The site on the copper chaperone CopZ from Prosthecobacter poses a problem of mixed chemistry. Its strands and neighbouring helix and loops carry positive, negative and nonpolar side chains close together, and a binder must make up for the water it strips from any charge it covers. Our binder is a nanobody, numbered sequentially along its chain rather than by an antibody scheme.

Target sequence: MKYLLLSTLWLAGPCLAAEPSFVYQGEVAGLFCSACSAHVKSSLMTIKGVKEVKIKMAPEGQLPKLTLIATTDQLTREDAVRALGDKAKSFDVRTLNLVSPTKMPPVRP

Starting nanobody: QVQLQESGGGLVQAGGSLRLSCAASGSSISNYIMDWDRQAPGKQRELVATIFSAGITIYADSVKGRFTISRDNAKNTVYLQMNSLKPEDTAVYYCNASEVRGYPGPGDYWGQGTQVTVSS

Predicted starting complex, target first:
Amino acid sequence: MKYLLLSTLWLAGPCLAAEPSFVYQGEVAGLFCSACSAHVKSSLMTIKGVKEVKIKMAPEGQLPKLTLIATTDQLTREDAVRALGDKAKSFDVRTLNLVSPTKMPPVRP
Amino acid sequence: QVQLQESGGGLVQAGGSLRLSCAASGSSISNYIMDWDRQAPGKQRELVATIFSAGITIYADSVKGRFTISRDNAKNTVYLQMNSLKPEDTAVYYCNASEVRGYPGPGDYWGQGTQVTVSS
Repeated sequence: MKYLLLSTLWLAGPCLAAEPSFVYQGEVAGLFCSACSAHVKSSLMTIKGVKEVKIKMAPEGQLPKLTLIATTDQLTREDAVRALGDKAKSFDVRTLNLVSPTKMPPVRP
Repeated sequence: QVQLQESGGGLVQAGGSLRLSCAASGSSISNYIMDWDRQAPGKQRELVATIFSAGITIYADSVKGRFTISRDNAKNTVYLQMNSLKPEDTAVYYCNASEVRGYPGPGDYWGQGTQVTVSS
């Protein structure tokens, strides 16, 4: 039993190379109900590297705010429009901007 | 479903500090994106801070460097540490929980709010 299960070092080694996390913020036009936001969220989740999507419905006179967490800093508004496909006729991602990384990027065990 | 209860609001002098708590019950918050919003009298509700399930945080520009959102999954609670408070921070503060995978609302859950008043 001398060789064993000290392979816990295996779990520690690769886990220190955590995936980067990048935060995007933007605005989406055409969202008038929460069910509509589900369609936008699920479409955006299909983009490679996207991990979390939050849409915050806004009061009158403001566009809903989109926040997106991804493993790449190369996402563009055009990527979001492409992911929406035909839904882009109704739901317009007006902006999508990389914001500075905030604290505590995810670490996967 | 999740029930949220805010606490820790009150009256504080400008420059002071206050810590808000949002205790959750009904489900673990580990699978939720948690927000603090605020609404001042006569103003629209605005986002103050977000903490994602993976721990990444986002702040409104007006509170960056002064406020810190955090979560304690073991206590099923989210906190907002508010430092260097200004009269402009006077508002009702609301806690919000939404599903991490972008599931639709009304799957968002809200607390009742806690009043924060900052006097000069």

Every structure and outcome here is computed, with no affinity measurement behind it. Each mutant is made from, and compared with, the current lead, initially the starting nanobody. Mutations are always in the binder.

## Mutant 1

How do I56L and G105S alter the way the binder recognises the target?

Prediction: Recognition is about the same, and the current lead stays. In CDR2, Leu56 keeps isoleucine's packing against target Ile69 and adds target Thr102, as suits a similar nonpolar side chain. In CDR3, Gly105 only grazes target Ala35, and serine finds no lasting partner.

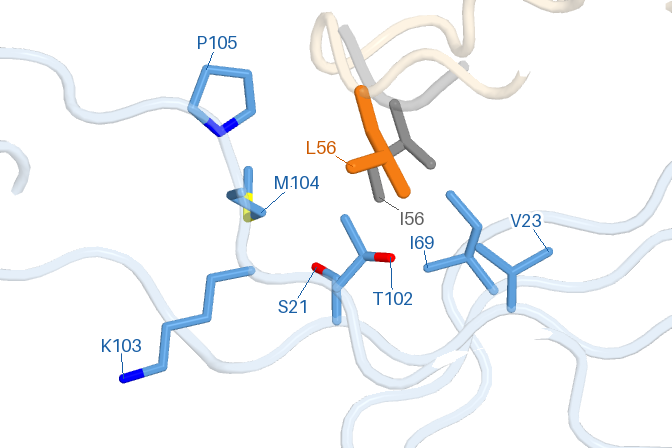
I56L near target Ile69 and Thr102, with the old side chain gray, the new one orange and target residues blue. Throughout, dashed lines are the polar contacts of just the one model drawn; the text counts only contacts that most of the models share.

## Mutant 2

Would you expect F52L, S98A and G102R to destabilise the complex?

Prediction: Yes, severely; no reliable binding arrangement emerges. Binder Phe52, in CDR2, lies across target Glu52, Lys54, Thr67 and Ile69, a span leucine may cover poorly. In CDR3, Ala98 cannot make serine's hydrogen bond to target Lys54, and Arg102 adds positive charge near target Lys41. Any of these could contribute.

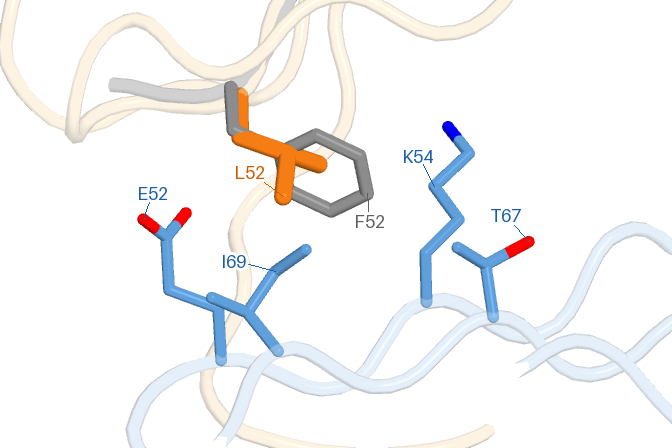
F52L overlaid on the earlier pose, with target Glu52, Lys54, Thr67 and Ile69.

## Mutant 3

How is binding affected by I56V and G105D?

Prediction: Hardly at all, so neither mutation is kept. Binder Val56 still reaches target Ile69, while Asp105, like serine before it, makes no stable contact. Position 56 appears to accept several aliphatic shapes.

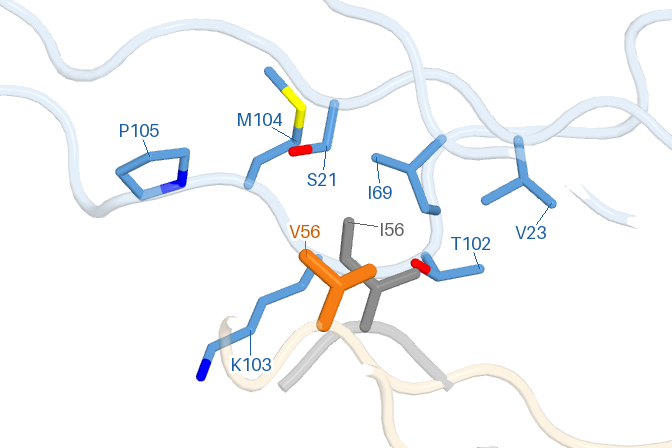
I56V near target Val23 and Ile69.

## Mutant 4

What do A54T and S98A do to recognition?

Prediction: Recognition improves, and this becomes the current lead. Binder Ala98 trades serine's hydrogen bond to target Lys54 for packing against it, and the backbone of binder Ile33 gains a hydrogen bond to that lysine. Lysine's long hydrocarbon stem makes a reasonable partner for a methyl group. In CDR2, Thr54 only brushes target Glu52, as alanine did. The credit belongs to the pair.

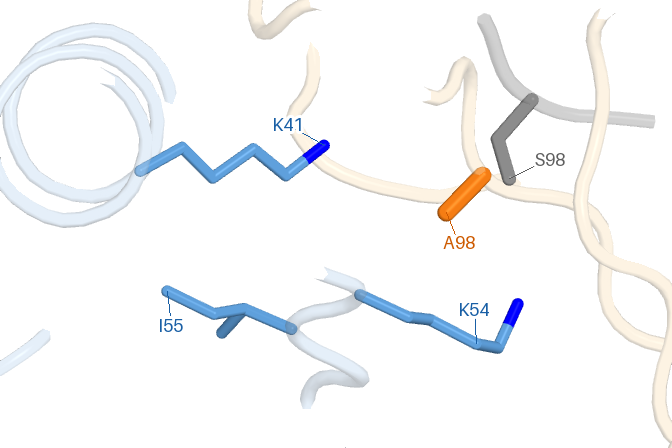
S98A beside target Lys41, Lys54 and Ile55.

## Mutant 5

Are I33V and E99R likely to destabilise the complex?

Prediction: Yes, greatly, leaving its geometry uncertain. Binder Ile33, in CDR1, packs against target Lys54, and valine is one carbon smaller. Binder Glu99, in CDR3, hydrogen-bonds to target Lys41 through its backbone, which arginine could also do. The old contacts offer no clear explanation.

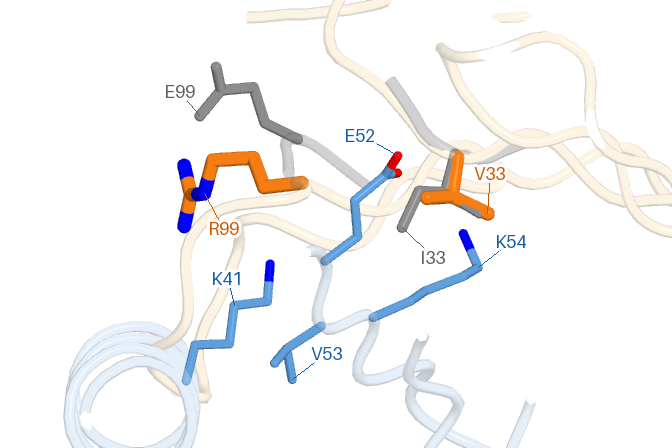
I33V and E99R overlaid on the earlier pose, near target Lys41, Glu52 and Lys54.

## Mutant 6

How does binding respond to Y32F and I33V?

Prediction: Very badly, with no dependable fit. Binder Tyr32 has no persistent target contact, so removing its hydroxyl breaks no obvious interface bond. The shared I33V raises the possibility that valine supports target Lys54 poorly in this version of CDR1, though it is not tested alone.

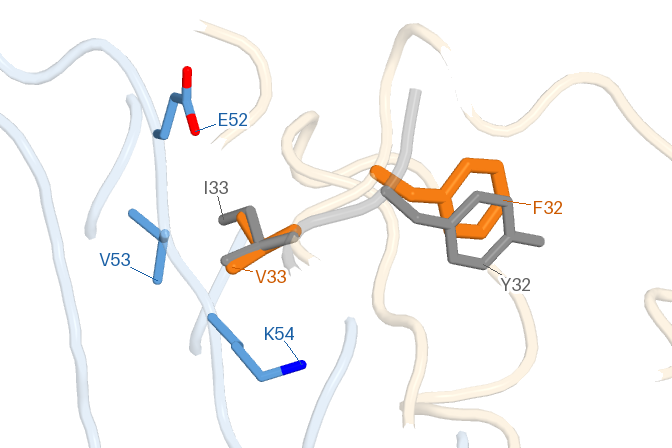
Y32F and I33V near target Glu52, Val53 and Lys54.

## Mutant 7

How do D35Y and F52I change recognition?

Prediction: Recognition worsens sharply, and the binder cannot be placed with confidence. Binder Asp35, in CDR1, rests against target Lys54 and forms a salt bridge with target Lys56, which neutral tyrosine cannot make. Binder Ile52 replaces a broad ring covering target Val23, Glu52, Thr67 and Ile69. Either loss could matter.

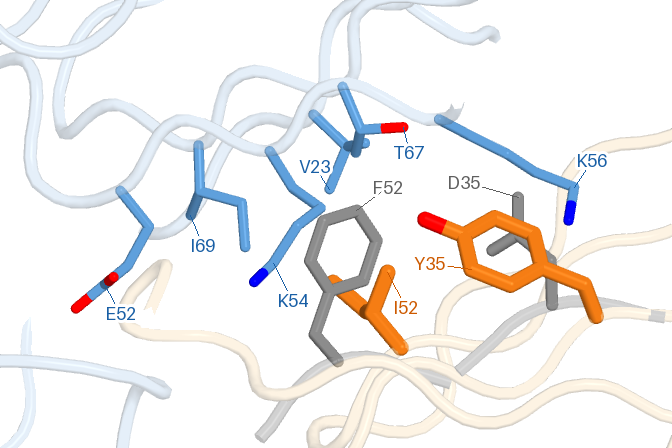
D35Y and F52I with target Val23, Glu52, Lys54, Lys56, Thr67 and Ile69.

## Mutant 8

Would you expect D35K and G105Y to weaken the complex?

Prediction: Yes, drastically; no convincing pose remains. Binder Lys35 puts a positive charge where aspartate meets target Lys54 and Lys56, probably turning attraction into repulsion. Binder position 105 has tolerated smaller replacements, but tyrosine's bulk may add a problem.

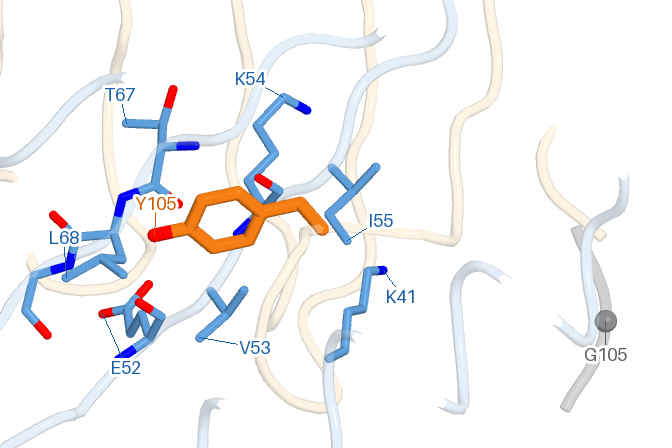
G105Y overlaid on the earlier pose, with target residues including Lys41, Glu52 and Lys54.

## Mutant 9

How is binding affected by I56H and D108H?

Prediction: It suffers heavily, and the pose becomes uncertain. Binder His56 brings a polar ring to where isoleucine packs against target Ile69 and Thr102. In CDR3, Asp108 lies against target Lys56 and Met57 and hydrogen-bonds to the latter's backbone. Histidine lacks its charge and compact shape, so both sites may be disturbed.

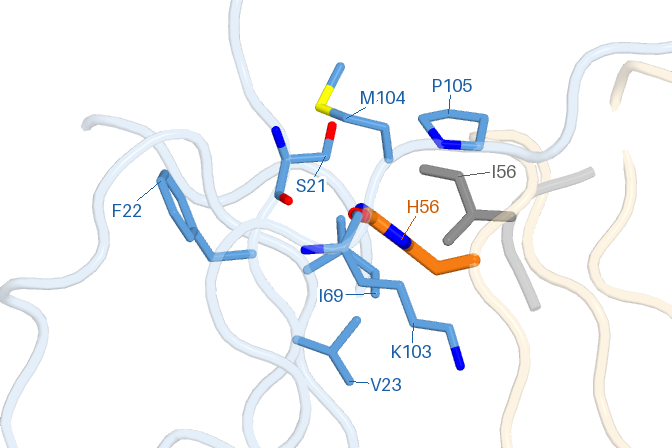
I56H near target Val23 and Ile69.

## Mutant 10

How do I33V, M34F and E99R alter recognition?

Prediction: Recognition improves, and all three pass into the current lead. Binder Val33 packs against target Glu52 and Lys54, though isoleucine's backbone hydrogen bond is gone. Binder Arg99 keeps the backbone bond to target Lys41.

This mutant differs from mutant 5 only by M34F, so that mutation makes the difference in this setting. Yet binder Phe34 scarcely touches target Lys54, and methionine had no regular contact. Phenylalanine may act indirectly, packing within the nanobody and positioning CDR1.

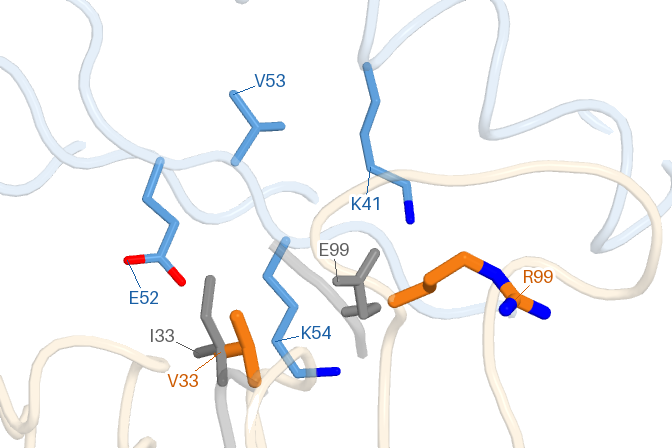
I33V and E99R near target Lys41, Glu52 and Lys54.

## Mutant 11

Should F52E, S53N and I56F destabilise the complex?

Prediction: Yes, profoundly, with no credible docking. Binder Glu52 replaces a nonpolar ring with an acid facing the target's own Glu52. Binder Ser53 hydrogen-bonds to that glutamate through both backbone and side chain, a geometry asparagine may not match. Binder Phe56 could also crowd target Ile69 and Thr102.

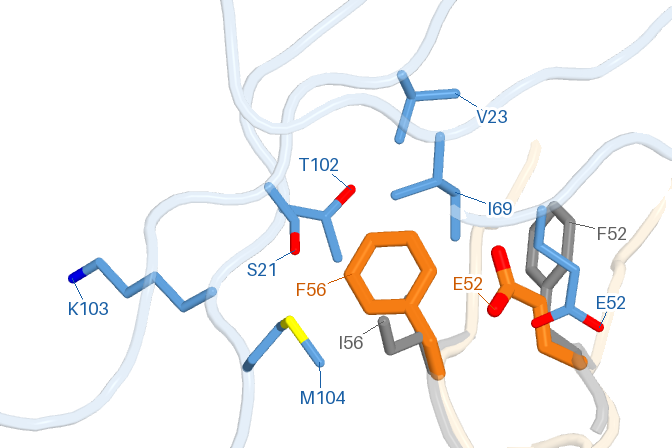
F52E and I56F overlaid on the earlier pose, near target Glu52, Ile69 and Thr102.

## Mutant 12

What happens to binding with D35N, P106R and D108L?

Prediction: It falls steeply, and no clear pose emerges. Binder Asn35 keeps aspartate's size but cannot form the salt bridge to target Lys56. In the current lead, Asp108 hydrogen-bonds to target Ser34 as well as the Met57 backbone, which leucine's side chain cannot do. Binder Pro106 only skims target Ser34 and Ala35, though replacing it could loosen CDR3.

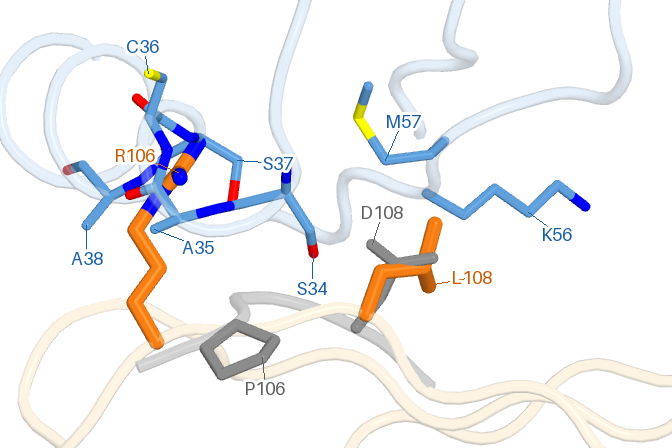
P106R and D108L overlaid on the earlier pose, near target Ser34, Ala35, Lys56 and Met57.

## Mutant 13

How do D35G and P106M affect recognition?

Prediction: Recognition deteriorates greatly, leaving the binder without a settled position. Binder Gly35 gives up both the packing against target Lys54 and Lys56 and the salt bridge. Binder Met106 removes proline's backbone restraint. Bulky, positive, neutral and absent side chains at position 35 have all accompanied large losses, which points to the charge, although each came with other mutations.

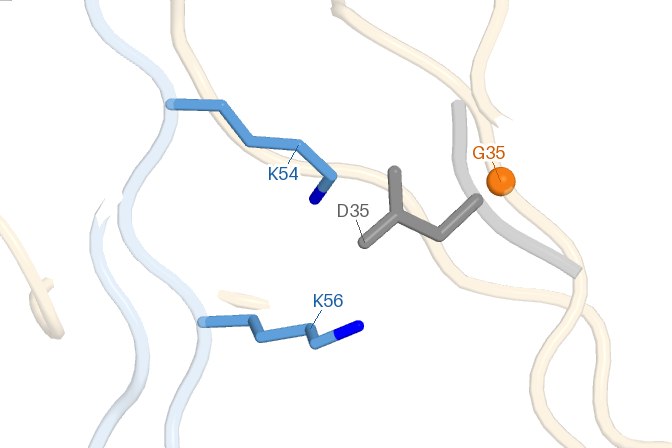
D35G overlaid on the earlier pose, facing target Lys54 and Lys56.

## Mutant 14

Would you expect F52Q, S53P and V100D to destabilise the complex?

Prediction: Yes, severely; the pose is no longer trustworthy. All three positions contact target Glu52. Binder Gln52 loses the aromatic face, Pro53 has neither serine's hydroxyl nor its backbone NH, and Asp100 puts a like charge where valine packs in CDR3. Together they probably leave the glutamate poorly accommodated.

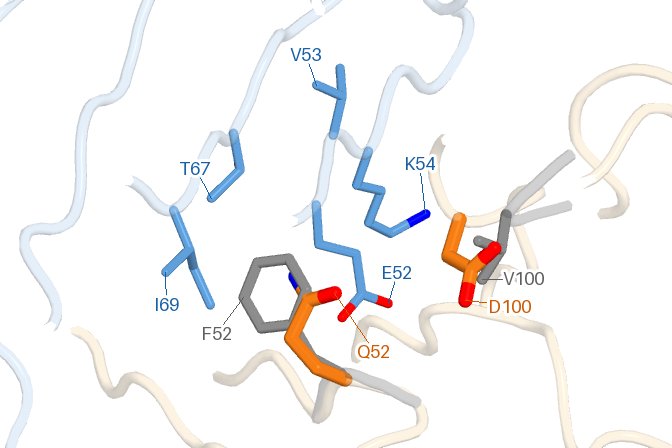
F52Q and V100D overlaid on the earlier pose, around target Glu52, Lys54 and Ile69.

## Mutant 15

How is binding affected by Y103H, P106S and D108R?

Prediction: Very negatively, with no well-defined complex. Binder Tyr103 packs against target Ala38 in the helix, where histidine offers a smaller, more polar ring. Binder Ser106 makes the loop more flexible. Binder Arg108 reverses the charge beside target Lys56 and is unlikely to reproduce aspartate's hydrogen bonds.

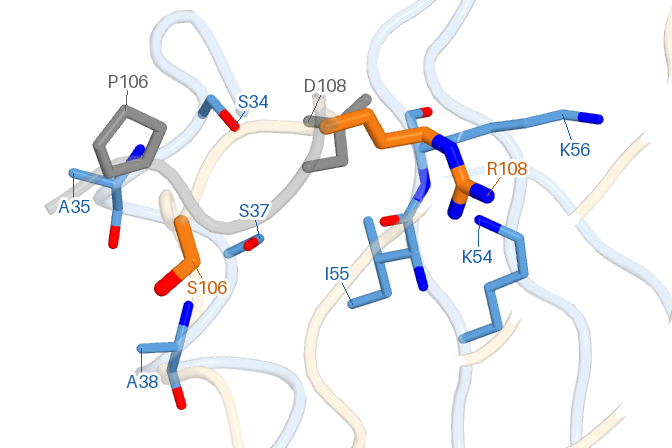
P106S and D108R overlaid on the earlier pose, near target Ser34, Ala38 and Lys56.

## Mutant 16

How do F52I and D108E alter recognition?

Prediction: Recognition is far worse, and the binder's placement is unresolved. Binder Ile52 stays nonpolar and Glu108 stays negative, so shape seems to matter at one or both positions. Isoleucine lacks the flat face that covers target Glu52, Thr67 and Ile69, and glutamate's extra carbon may misalign the bonds to target Ser34 and Met57.

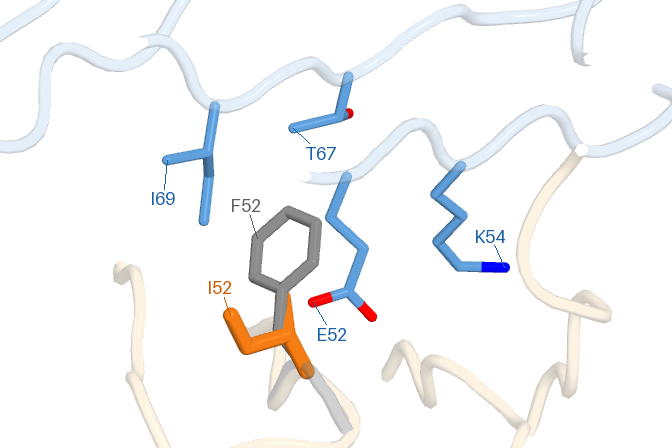
F52I overlaid on the earlier pose, with target Glu52, Thr67 and Ile69.

## Mutant 17

Are S53R and T54K likely to destabilise the complex?

Prediction: Yes, greatly, and no reliable pose is found. Both add positive charge near target Glu52, which might seem attractive. However, binder Ser53 already makes close hydrogen bonds there, while binder Thr54 makes only a glancing contact. Long side chains may disrupt that fit without forming salt bridges.

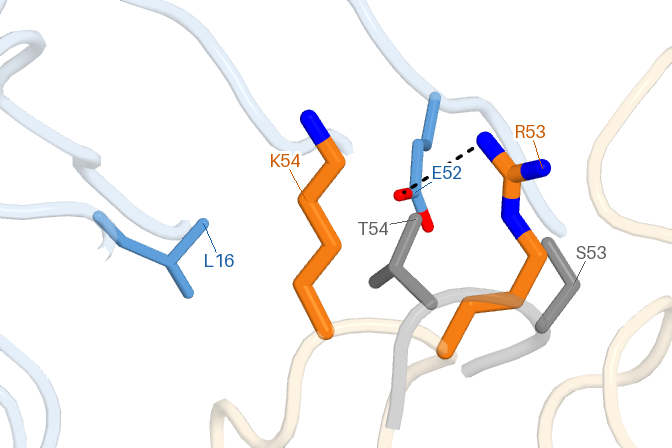
S53R and T54K with target Leu16 and Glu52.

## Mutant 18

How does binding respond to A98W and G107Y?

Prediction: It worsens drastically, with no convincing fit. Binder Ala98 sits against target Lys54, and binder Gly107 brings its backbone close enough to hydrogen-bond with target Ser34. Large rings probably lack room at one or both positions.

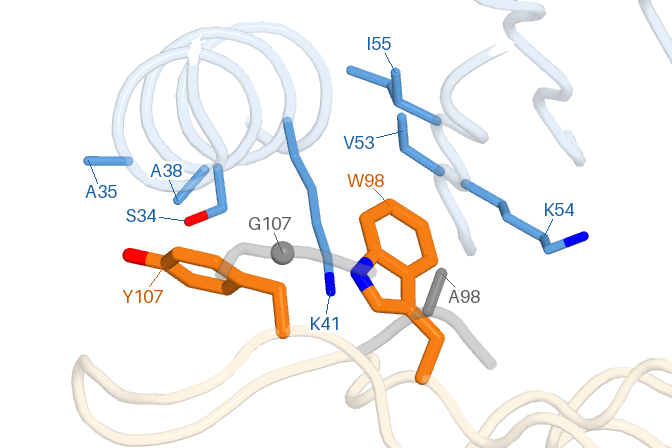
A98W and G107Y near target Ser34, Ala38, Lys41 and Lys54.

## What this target wants

The best design is mutant 10, carrying I33V, M34F, A54T, S98A and E99R. It is predicted to bind far better than the starting nanobody, with moderate confidence in its modelled interface.

Final nanobody: QVQLQESGGGLVQAGGSLRLSCAASGSSISNYVFDWDRQAPGKQRELVATIFSTGITIYADSVKGRFTISRDNAKNTVYLQMNSLKPEDTAVYYCNAARVRGYPGPGDYWGQGTQVTVSS

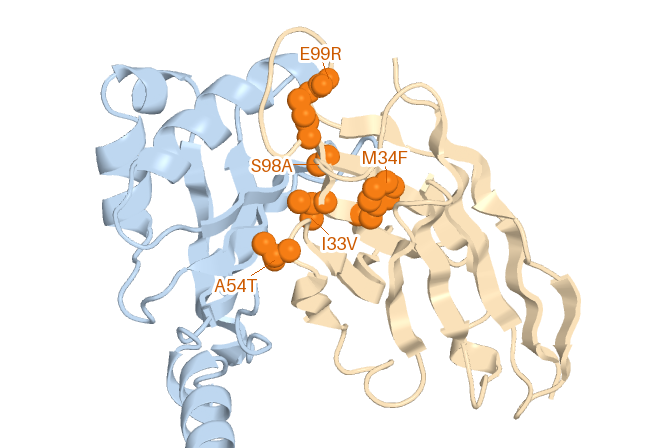
The final complex, with the target pale blue, the binder pale orange and side chains that differ from the start as orange spheres.

The predictions favor acids around target Lys56: binder Asp35 and framework Asp37 form salt bridges, while Asp108 lies alongside and hydrogen-bonds to target Ser34 and Met57. Target Lys54 is met by binder Val33 and Ala98 and a hydrogen bond from Asn96. Val33 fares well only in the company of Phe34.

On the strands, they favor aromatic binder Phe52 across target Glu52, Thr67 and Ile69, with small, hydrogen-bonding Ser53 and nonpolar Val100 beside the glutamate. Binder position 56 accepts isoleucine, leucine or valine against target Ile69, and binder Gly107 allows a close approach to the helix.

Since mutations were tested in groups, the cautions are inferences: avoid removing or reversing the charges at binder positions 35 and 108, replacing the ring at 52, adding acids beside target Glu52, or putting bulk at binder positions 53, 98 and 107.